Nanobody designs against a Paenibacillus YezG family immunity protein

Target, a YezG family immunity protein from Paenibacillus: MPRGKTEELYQLIGNKLIGIIPDEWREIYLYAEILPSSRIIYFYFESTTKKELIYSHSIPDIYGVDELIYDRLCEELQAYFVELNKESRGASDDNWTNLTMYLDSSGKFSIDYNYDEVVYNPSEQRTIWKYKVLGLLPKEEFLQEYLDEYLKQ

Starting nanobody, numbered sequentially along the chain: QVQLVETGGGLVQAGGSLRLSCAASGRTDSILAMAWFRQAPGTEREFVALITRYGFTIYADSVKGRFVISRDNDKNMAYLQMNSLKSEDTAIYYCGARSLKVLGDAEDPEGIAYWGQGTQVTVSS

This is the structural model for those sequences.
Amino acid sequence: MPRGKTEELYQLIGNKLIGIIPDEWREIYLYAEILPSSRIIYFYFESTTKKELIYSHSIPDIYGVDELIYDRLCEELQAYFVELNKESRGASDDNWTNLTMYLDSSGKFSIDYNYDEVVYNPSEQRTIWKYKVLGLLPKEEFLQEYLDEYLKQ
Amino acid sequence: QVQLVETGGGLVQAGGSLRLSCAASGRTDSILAMAWFRQAPGTEREFVALITRYGFTIYADSVKGRFVISRDNDKNMAYLQMNSLKSEDTAIYYCGARSLKVLGDAEDPEGIAYWGQGTQVTVSS
Repeated sequence: MPRGKTEELYQLIGNKLIGIIPDEWREIYLYAEILPSSRIIYFYFESTTKKELIYSHSIPDIYGVDELIYDRLCEELQAYFVELNKESRGASDDNWTNLTMYLDSSGKFSIDYNYDEVVYNPSEQRTIWKYKVLGLLPKEEFLQEYLDEYLKQ
Repeated sequence: QVQLVETGGGLVQAGGSLRLSCAASGRTDSILAMAWFRQAPGTEREFVALITRYGFTIYADSVKGRFVISRDNDKNMAYLQMNSLKSEDTAIYYCGARSLKVLGDAEDPEGIAYWGQGTQVTVSS
């Protein structure tokens, strides 16, 4: 039964998400990618007031909230995932490269860790992730091309 | 337009227990979360605990394992069960409510849209 840093980090991540989302929600779908030279964190949440999935980085525009405060909260969230990645490193230095986290409104969560090399650029990765995790098809033609190429494999 | 009223404060000996209640009225459908903060003389308001409508809880490190926050959505009530009380828990305890369209960490009092009047808790040794 783990009880150290990892459990503390899960709690800190959940607490941070409560502060970042200025709305009532039922489910959060979060992508985190931690590589030696890059870090990408974003999420979608099911808004109960707007009755739609909302992209995390649209929060300042949709809700009219202070972008500087939003950016600071996001940086703090990212730091927790960087620390989680450090705590997860195995004996042979292998580690997850990305993860998907599911968190519901009651605090129940699960995490799917992925150890595969990240081979797609960020826009391509997000397009594929949205399809696989959210069941969403892209609207723009260049994004549809990313998905079509992925699906041929 | 939300009103919050705290009850349950008082004098208690160290090691004792006390239960605070907060009743919310008015436009309670706009409340995302209910929280407790406290303030001792000469200090800023300090976060104690928060609970969301769906039961997600956040506690300050100083009270973890001793305090339990809960709520009754049907009655628009939040409760703070305070156990193993210490003299450093002496403060005015404020109920607060976070509303829609507000950013901020749970610990940040500026994220609280509505405050109660406060109730005094005094822990004697």

All structures and binding outcomes here are in silico predictions from a model of the interface, not measurements.

Round 1. With R98E/K101I, the binder is expected to bind far less tightly. In CDR3, R98 only grazes target G19, while K101 makes a backbone-to-backbone hydrogen bond with target P22. The variant has no reliable docked position, and this round cannot separate the charge reversal from the added branching. The starting design stays the running best.

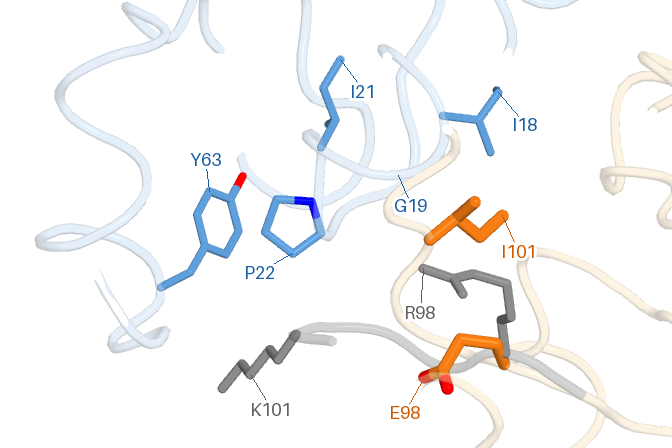
R98E/K101I laid onto the earlier pose near target G19 and P22, with old side chains gray, new ones orange and target residues blue. Here and below, any dashes link polar atoms that lie close in one sampled model; some don't hold up in repeat predictions, and the text doesn't count them.

Round 2. Once G104T is in place, the binder is predicted to hold the target far more loosely. G104 in CDR3 hydrogen bonds through its backbone to that of target G19, and with threonine the model cannot place the binder confidently. So close an approach probably leaves no room for a branched side chain. Glycine stays.

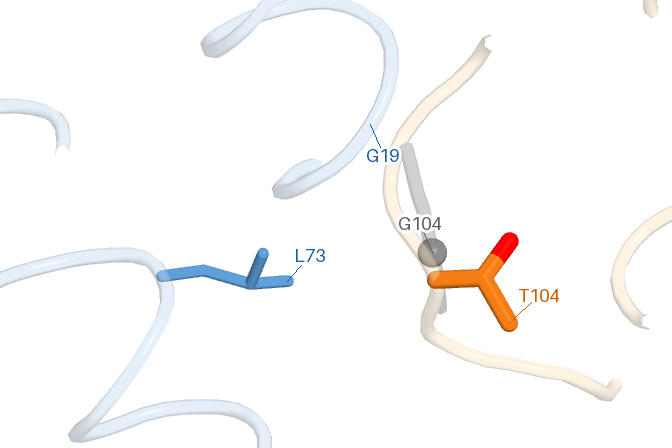
G104T beside target G19 and L73.

Round 3. Against the running best, R53G/F56M is predicted to make a better binder. In CDR2, position 53 gives up its salt bridge to target E24. M56 keeps the phenylalanine's contacts with target I18 and G107, leaves target G14 and L103, and reaches target W25, S105 and S106. A flexible hydrophobic chain may fit here better than a rigid ring, though neither swap is tested alone. Both carry forward.

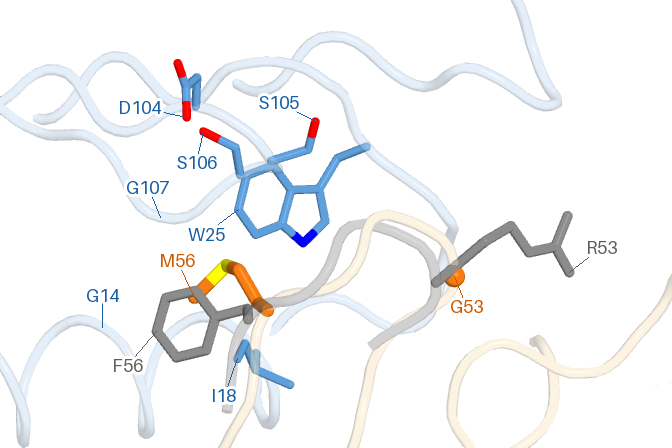
R53G/F56M, with target I18, W25, S105, S106 and G107.

Round 4. With D105S, the binder is expected to bind less tightly. The CDR3 aspartate forms a salt bridge with target K16, despite sitting near the like charge of target E76. Serine keeps only a hydrogen bond to K16, which suggests that the charge pair is worth more than any relief from repulsion. D105 stays.

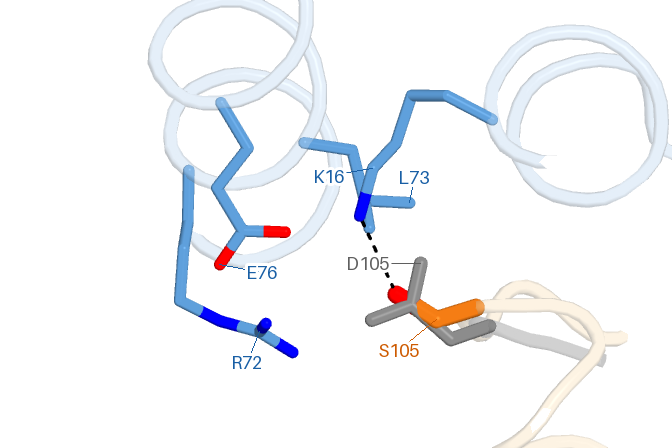
D105S among target K16, R72, L73 and E76.

Round 5. Once M56K is made, predicted binding is far looser. Methionine lies against target I18, W25 and the S105 to G107 turn, and the lysine variant finds no dependable pose. The two chains are similar in length, so the likely cost is pushing a charge into a partly hydrophobic site. M56 is kept.

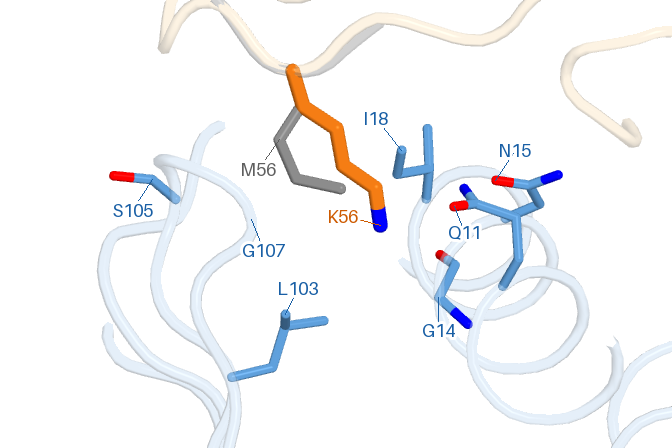
M56K laid onto the earlier pose, near target I18, L103, S105 and G107.

Round 6. Against the running best, T52I is predicted to leave a far poorer binder. T52 in CDR2 rests against target I18. Isoleucine might seem a natural partner for it, yet the docking becomes uncertain. The extra bulk may not fit, or the threonine hydroxyl may help shape the loop. The swap is dropped.

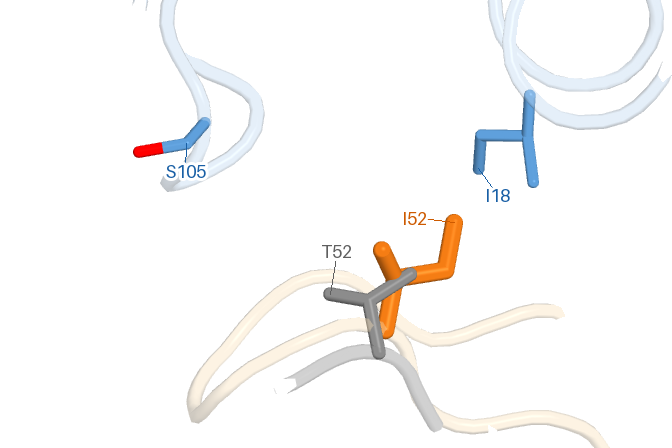
T52I laid onto the earlier pose, beside target I18 and S105.

Round 7. With K101G, the binder is expected to bind far more tightly. The backbone hydrogen bond to target P22 survives without the lysine side chain. Elsewhere, binder L103 gains contact with target L73, and binder Y54 with target T48. Glycine plausibly lets CDR3 settle closer and seat its leucine more fully. This becomes the running best.

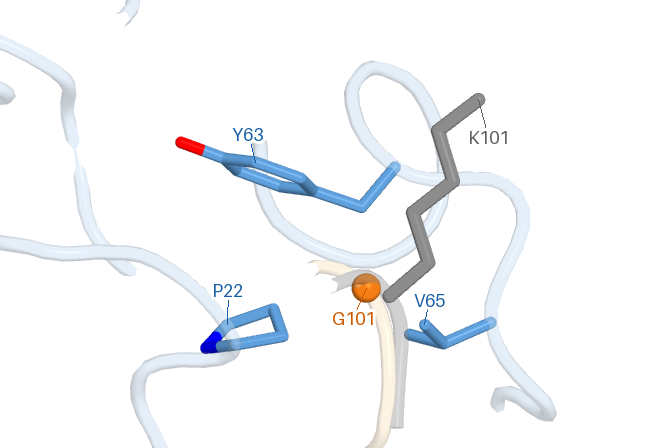
K101G, with target P22, Y63 and V65.

Round 8. Once I58L is introduced, the binder is predicted to bind more loosely. Either side chain at this CDR2 position touches N15 and I18 on a target helix, but in the variant binder L103 loses target L73. Moving the branch point may shift the whole binder enough to be felt in CDR3. I58 stays.

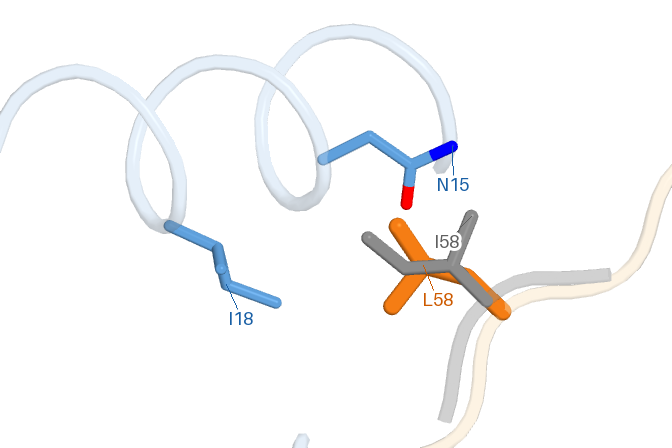
I58L against target N15 and I18.

Round 9. Against the running best, Y54D/L100T is predicted to give a far poorer binder. Y54 in CDR2 lies against target E24, R26, T48 and S105, and L100 in CDR3 against target D23 and T49. No trustworthy pose remains after the swaps. An aspartate near target E24 could be repelled, but the loss of leucine may matter too. Neither is kept.

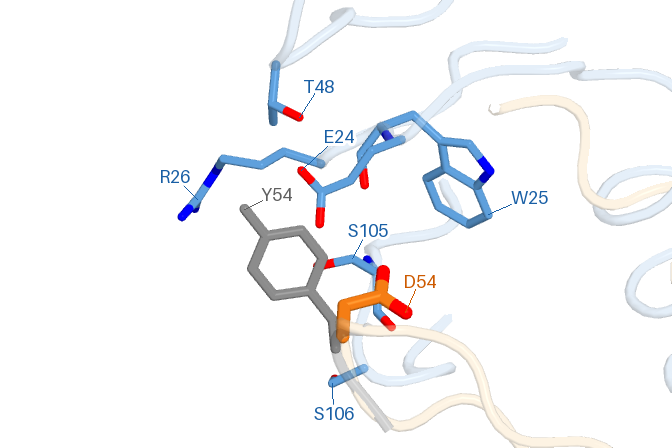
Y54D laid onto the earlier pose, near target E24, R26, T48 and S105.

Round 10. With T52S, the binder is expected to bind far less tightly. Serine no longer holds steady contact with target I18, and nearby binder Y54 loses target R26 and T48. The hydroxyl alone is evidently not enough. Taken with round 6, this points to a closely sized site that suits threonine, which stays.

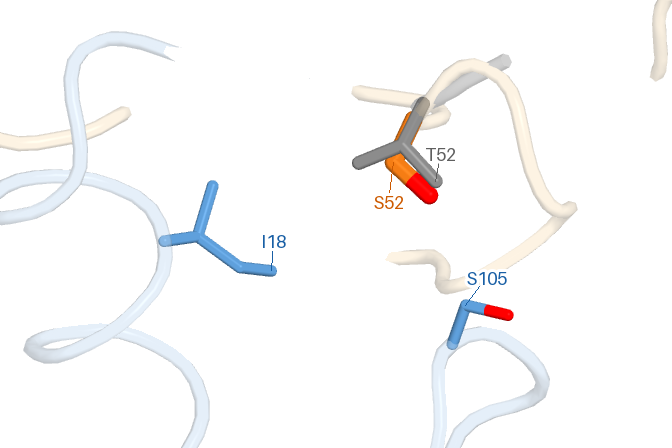
T52S beside target I18 and S105.

Round 11. Once G101I is in place, modelled binding is far looser. Glycine makes the backbone bond to target P22, whereas isoleucine leaves the binder without a settled position. Branching next to the backbone probably hinders the conformation that this bond needs, and K101I could likewise have been enough to explain round 1. G101 stays.

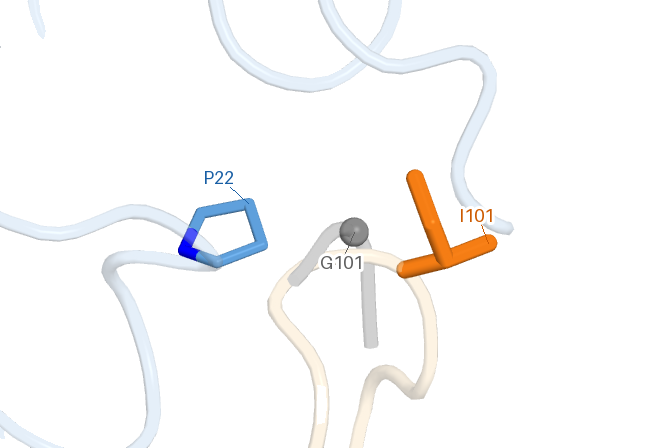
G101I laid onto the earlier pose, next to target P22.

Round 12. Against the running best, L103I is predicted to make a better binder. This CDR3 residue occupies a hydrophobic pocket formed by target I20, P22, V65, I69, Y70 and L73, and isoleucine touches the same residues. Binder D105, however, gains a salt bridge to target R72. The different shape may adjust the loop enough to allow that pairing. I103 carries forward.

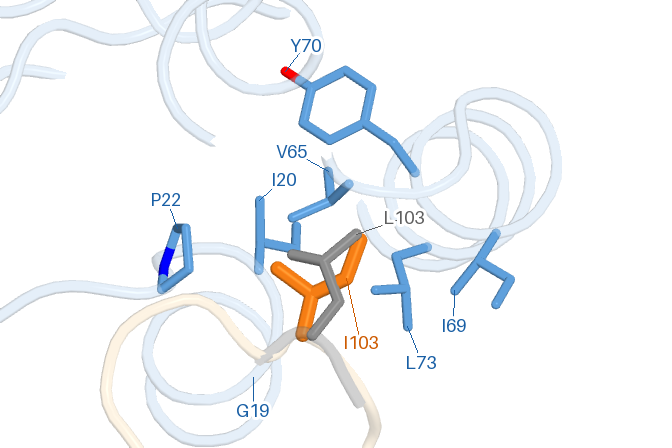
Binder L103I among target I20, P22, V65, I69, Y70 and L73.

Round 13. With L100K, the binder is expected to bind about as tightly. Leucine touches target D23, while lysine turns to target E24 and forms a salt bridge. A charge pair at this probably exposed edge may only repay the cost of shedding water and the lost leucine contact. L100 stays.

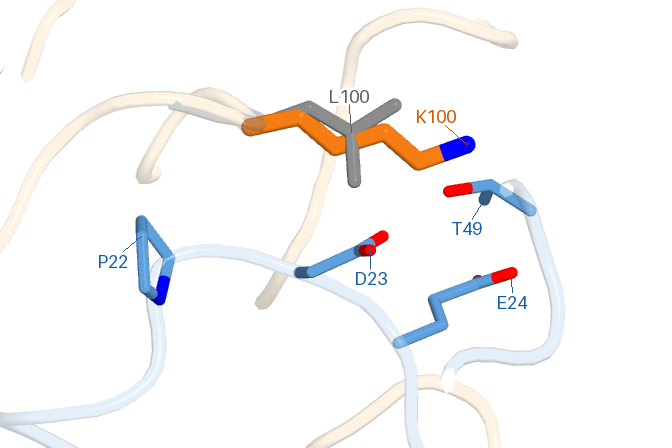
L100K near target P22, D23, E24 and T49.

Round 14. Once G111F is made, the binder is predicted to bind much as before. G111 in CDR3 has no lasting contact with the target. Phenylalanine reaches target G19, and binder R98 gains hydrogen bonds to the backbone of target I18 and G19. The contacts do not explain why these additions bring no gain. The running best is unchanged.

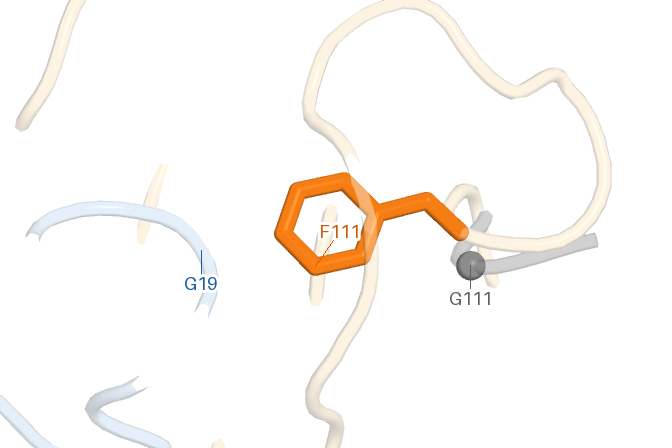
G111F beside target G19.

Round 15. Against the running best, V102E is predicted to leave a far poorer binder. V102 only brushes target P22, yet the glutamate variant cannot be docked with confidence. So light a contact hardly explains the loss. Valine may support the CDR3 shape between G101 and I103, or the acid may be unwelcome near target D23 and E24. V102 stays.

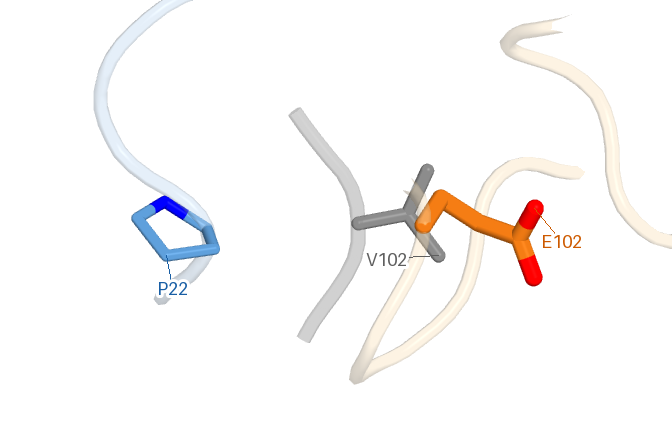
V102E laid onto the earlier pose, next to target P22.

Round 16. With I103T, the binder is expected to bind far less tightly. Isoleucine fills the pocket around target V65, I69, Y70 and L73, and threonine yields no convincing pose. It keeps the branching but is smaller and polar, so the pocket appears to need the hydrophobic bulk that leucine and isoleucine share. I103 is kept.

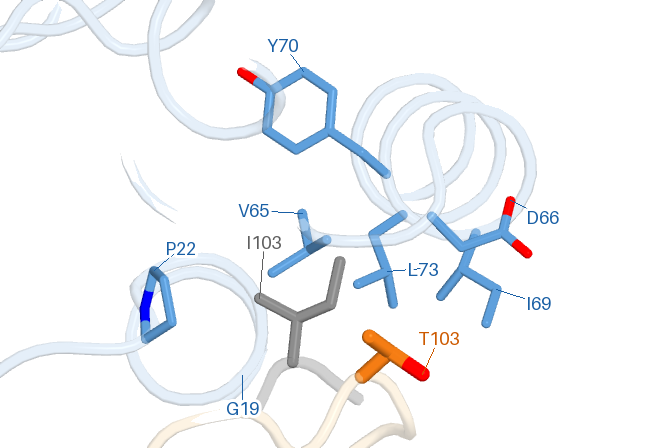
Binder I103T laid onto the earlier pose, among target P22, V65, I69, Y70 and L73.

Round 17. Once I58S/D105L is in place, the binder is predicted to bind far more loosely. The swaps remove the isoleucine that covers target N15 and I18 and the aspartate that pairs with target K16 and R72, and the pose is no longer well defined. Both positions were sensitive to milder swaps, so either could be responsible. Neither swap carries forward.

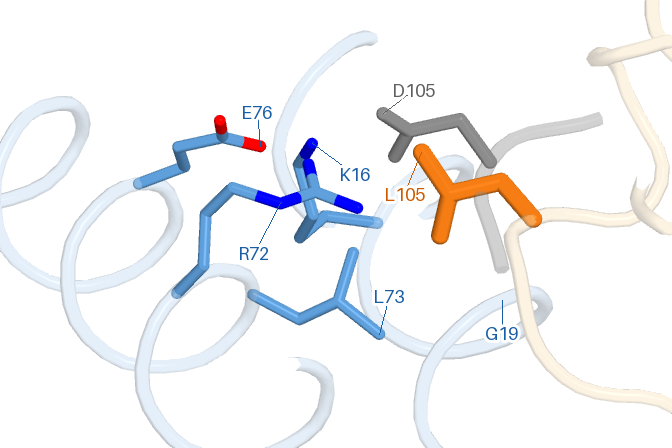
D105L laid onto the earlier pose, near target K16, R72 and E76.

Round 18. Against the running best, Y54G/A113S is predicted to make a better binder. Y54 lies against target E24 and S105, whereas glycine only skims target S105 and S106. Position 113 in CDR3 makes no steady contact before or after. Binder M56 gains contact with target L103, so losing the ring may let CDR2 sit closer, although a contribution from A113S cannot be excluded. Both carry forward.

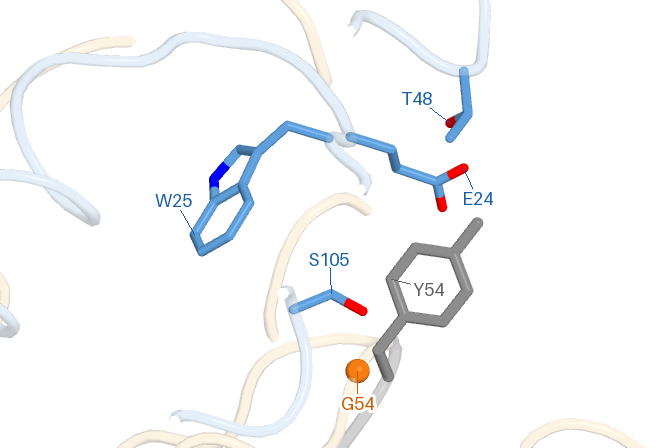
Y54G near target E24, W25, T48 and S105.

The best design overall carries R53G/Y54G/F56M/K101G/L103I/A113S. It has a confidently modelled interface and is predicted to bind far better than the start.

Final sequence: QVQLVETGGGLVQAGGSLRLSCAASGRTDSILAMAWFRQAPGTEREFVALITGGGMTIYADSVKGRFVISRDNDKNMAYLQMNSLKSEDTAIYYCGARSLGVIGDAEDPEGISYWGQGTQVTVSS

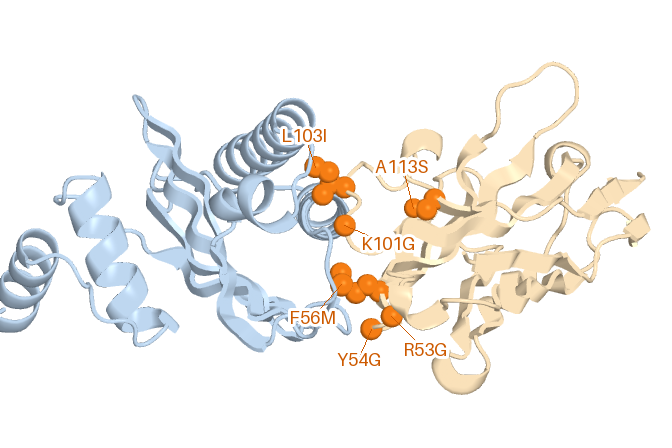
The final complex, with the target pale blue, the binder pale orange and side chains that differ from the start as orange spheres.

For this target, the predictions favor a hydrophobic anchor at binder position 103, in the pocket of target I20, P22, V65, I69, Y70 and L73, with isoleucine ahead of leucine. Around it they favor glycines at 101 and 104, whose backbones bond to target P22 and G19, valine at 102, and aspartate at 105 to pair with target K16 and R72. In CDR2 they favor T52, M56 and I58 gathered around target I18, with the methionine also reaching target W25, L103 and S105 to G107. Glycines at 53 and 54 suit the best design, though each arrived alongside another swap.

The predictions argue against branched side chains at 101 or 104, a small polar residue at 103, lysine at 56, glutamate at 102 and removing the charge at 105. Even conservative swaps fare worse at 52 and 58. Extra contacts from positions 100 and 111 bring no predicted gain, so the model appears to reward a close fit at the pocket and around target I18 more than a wider interface.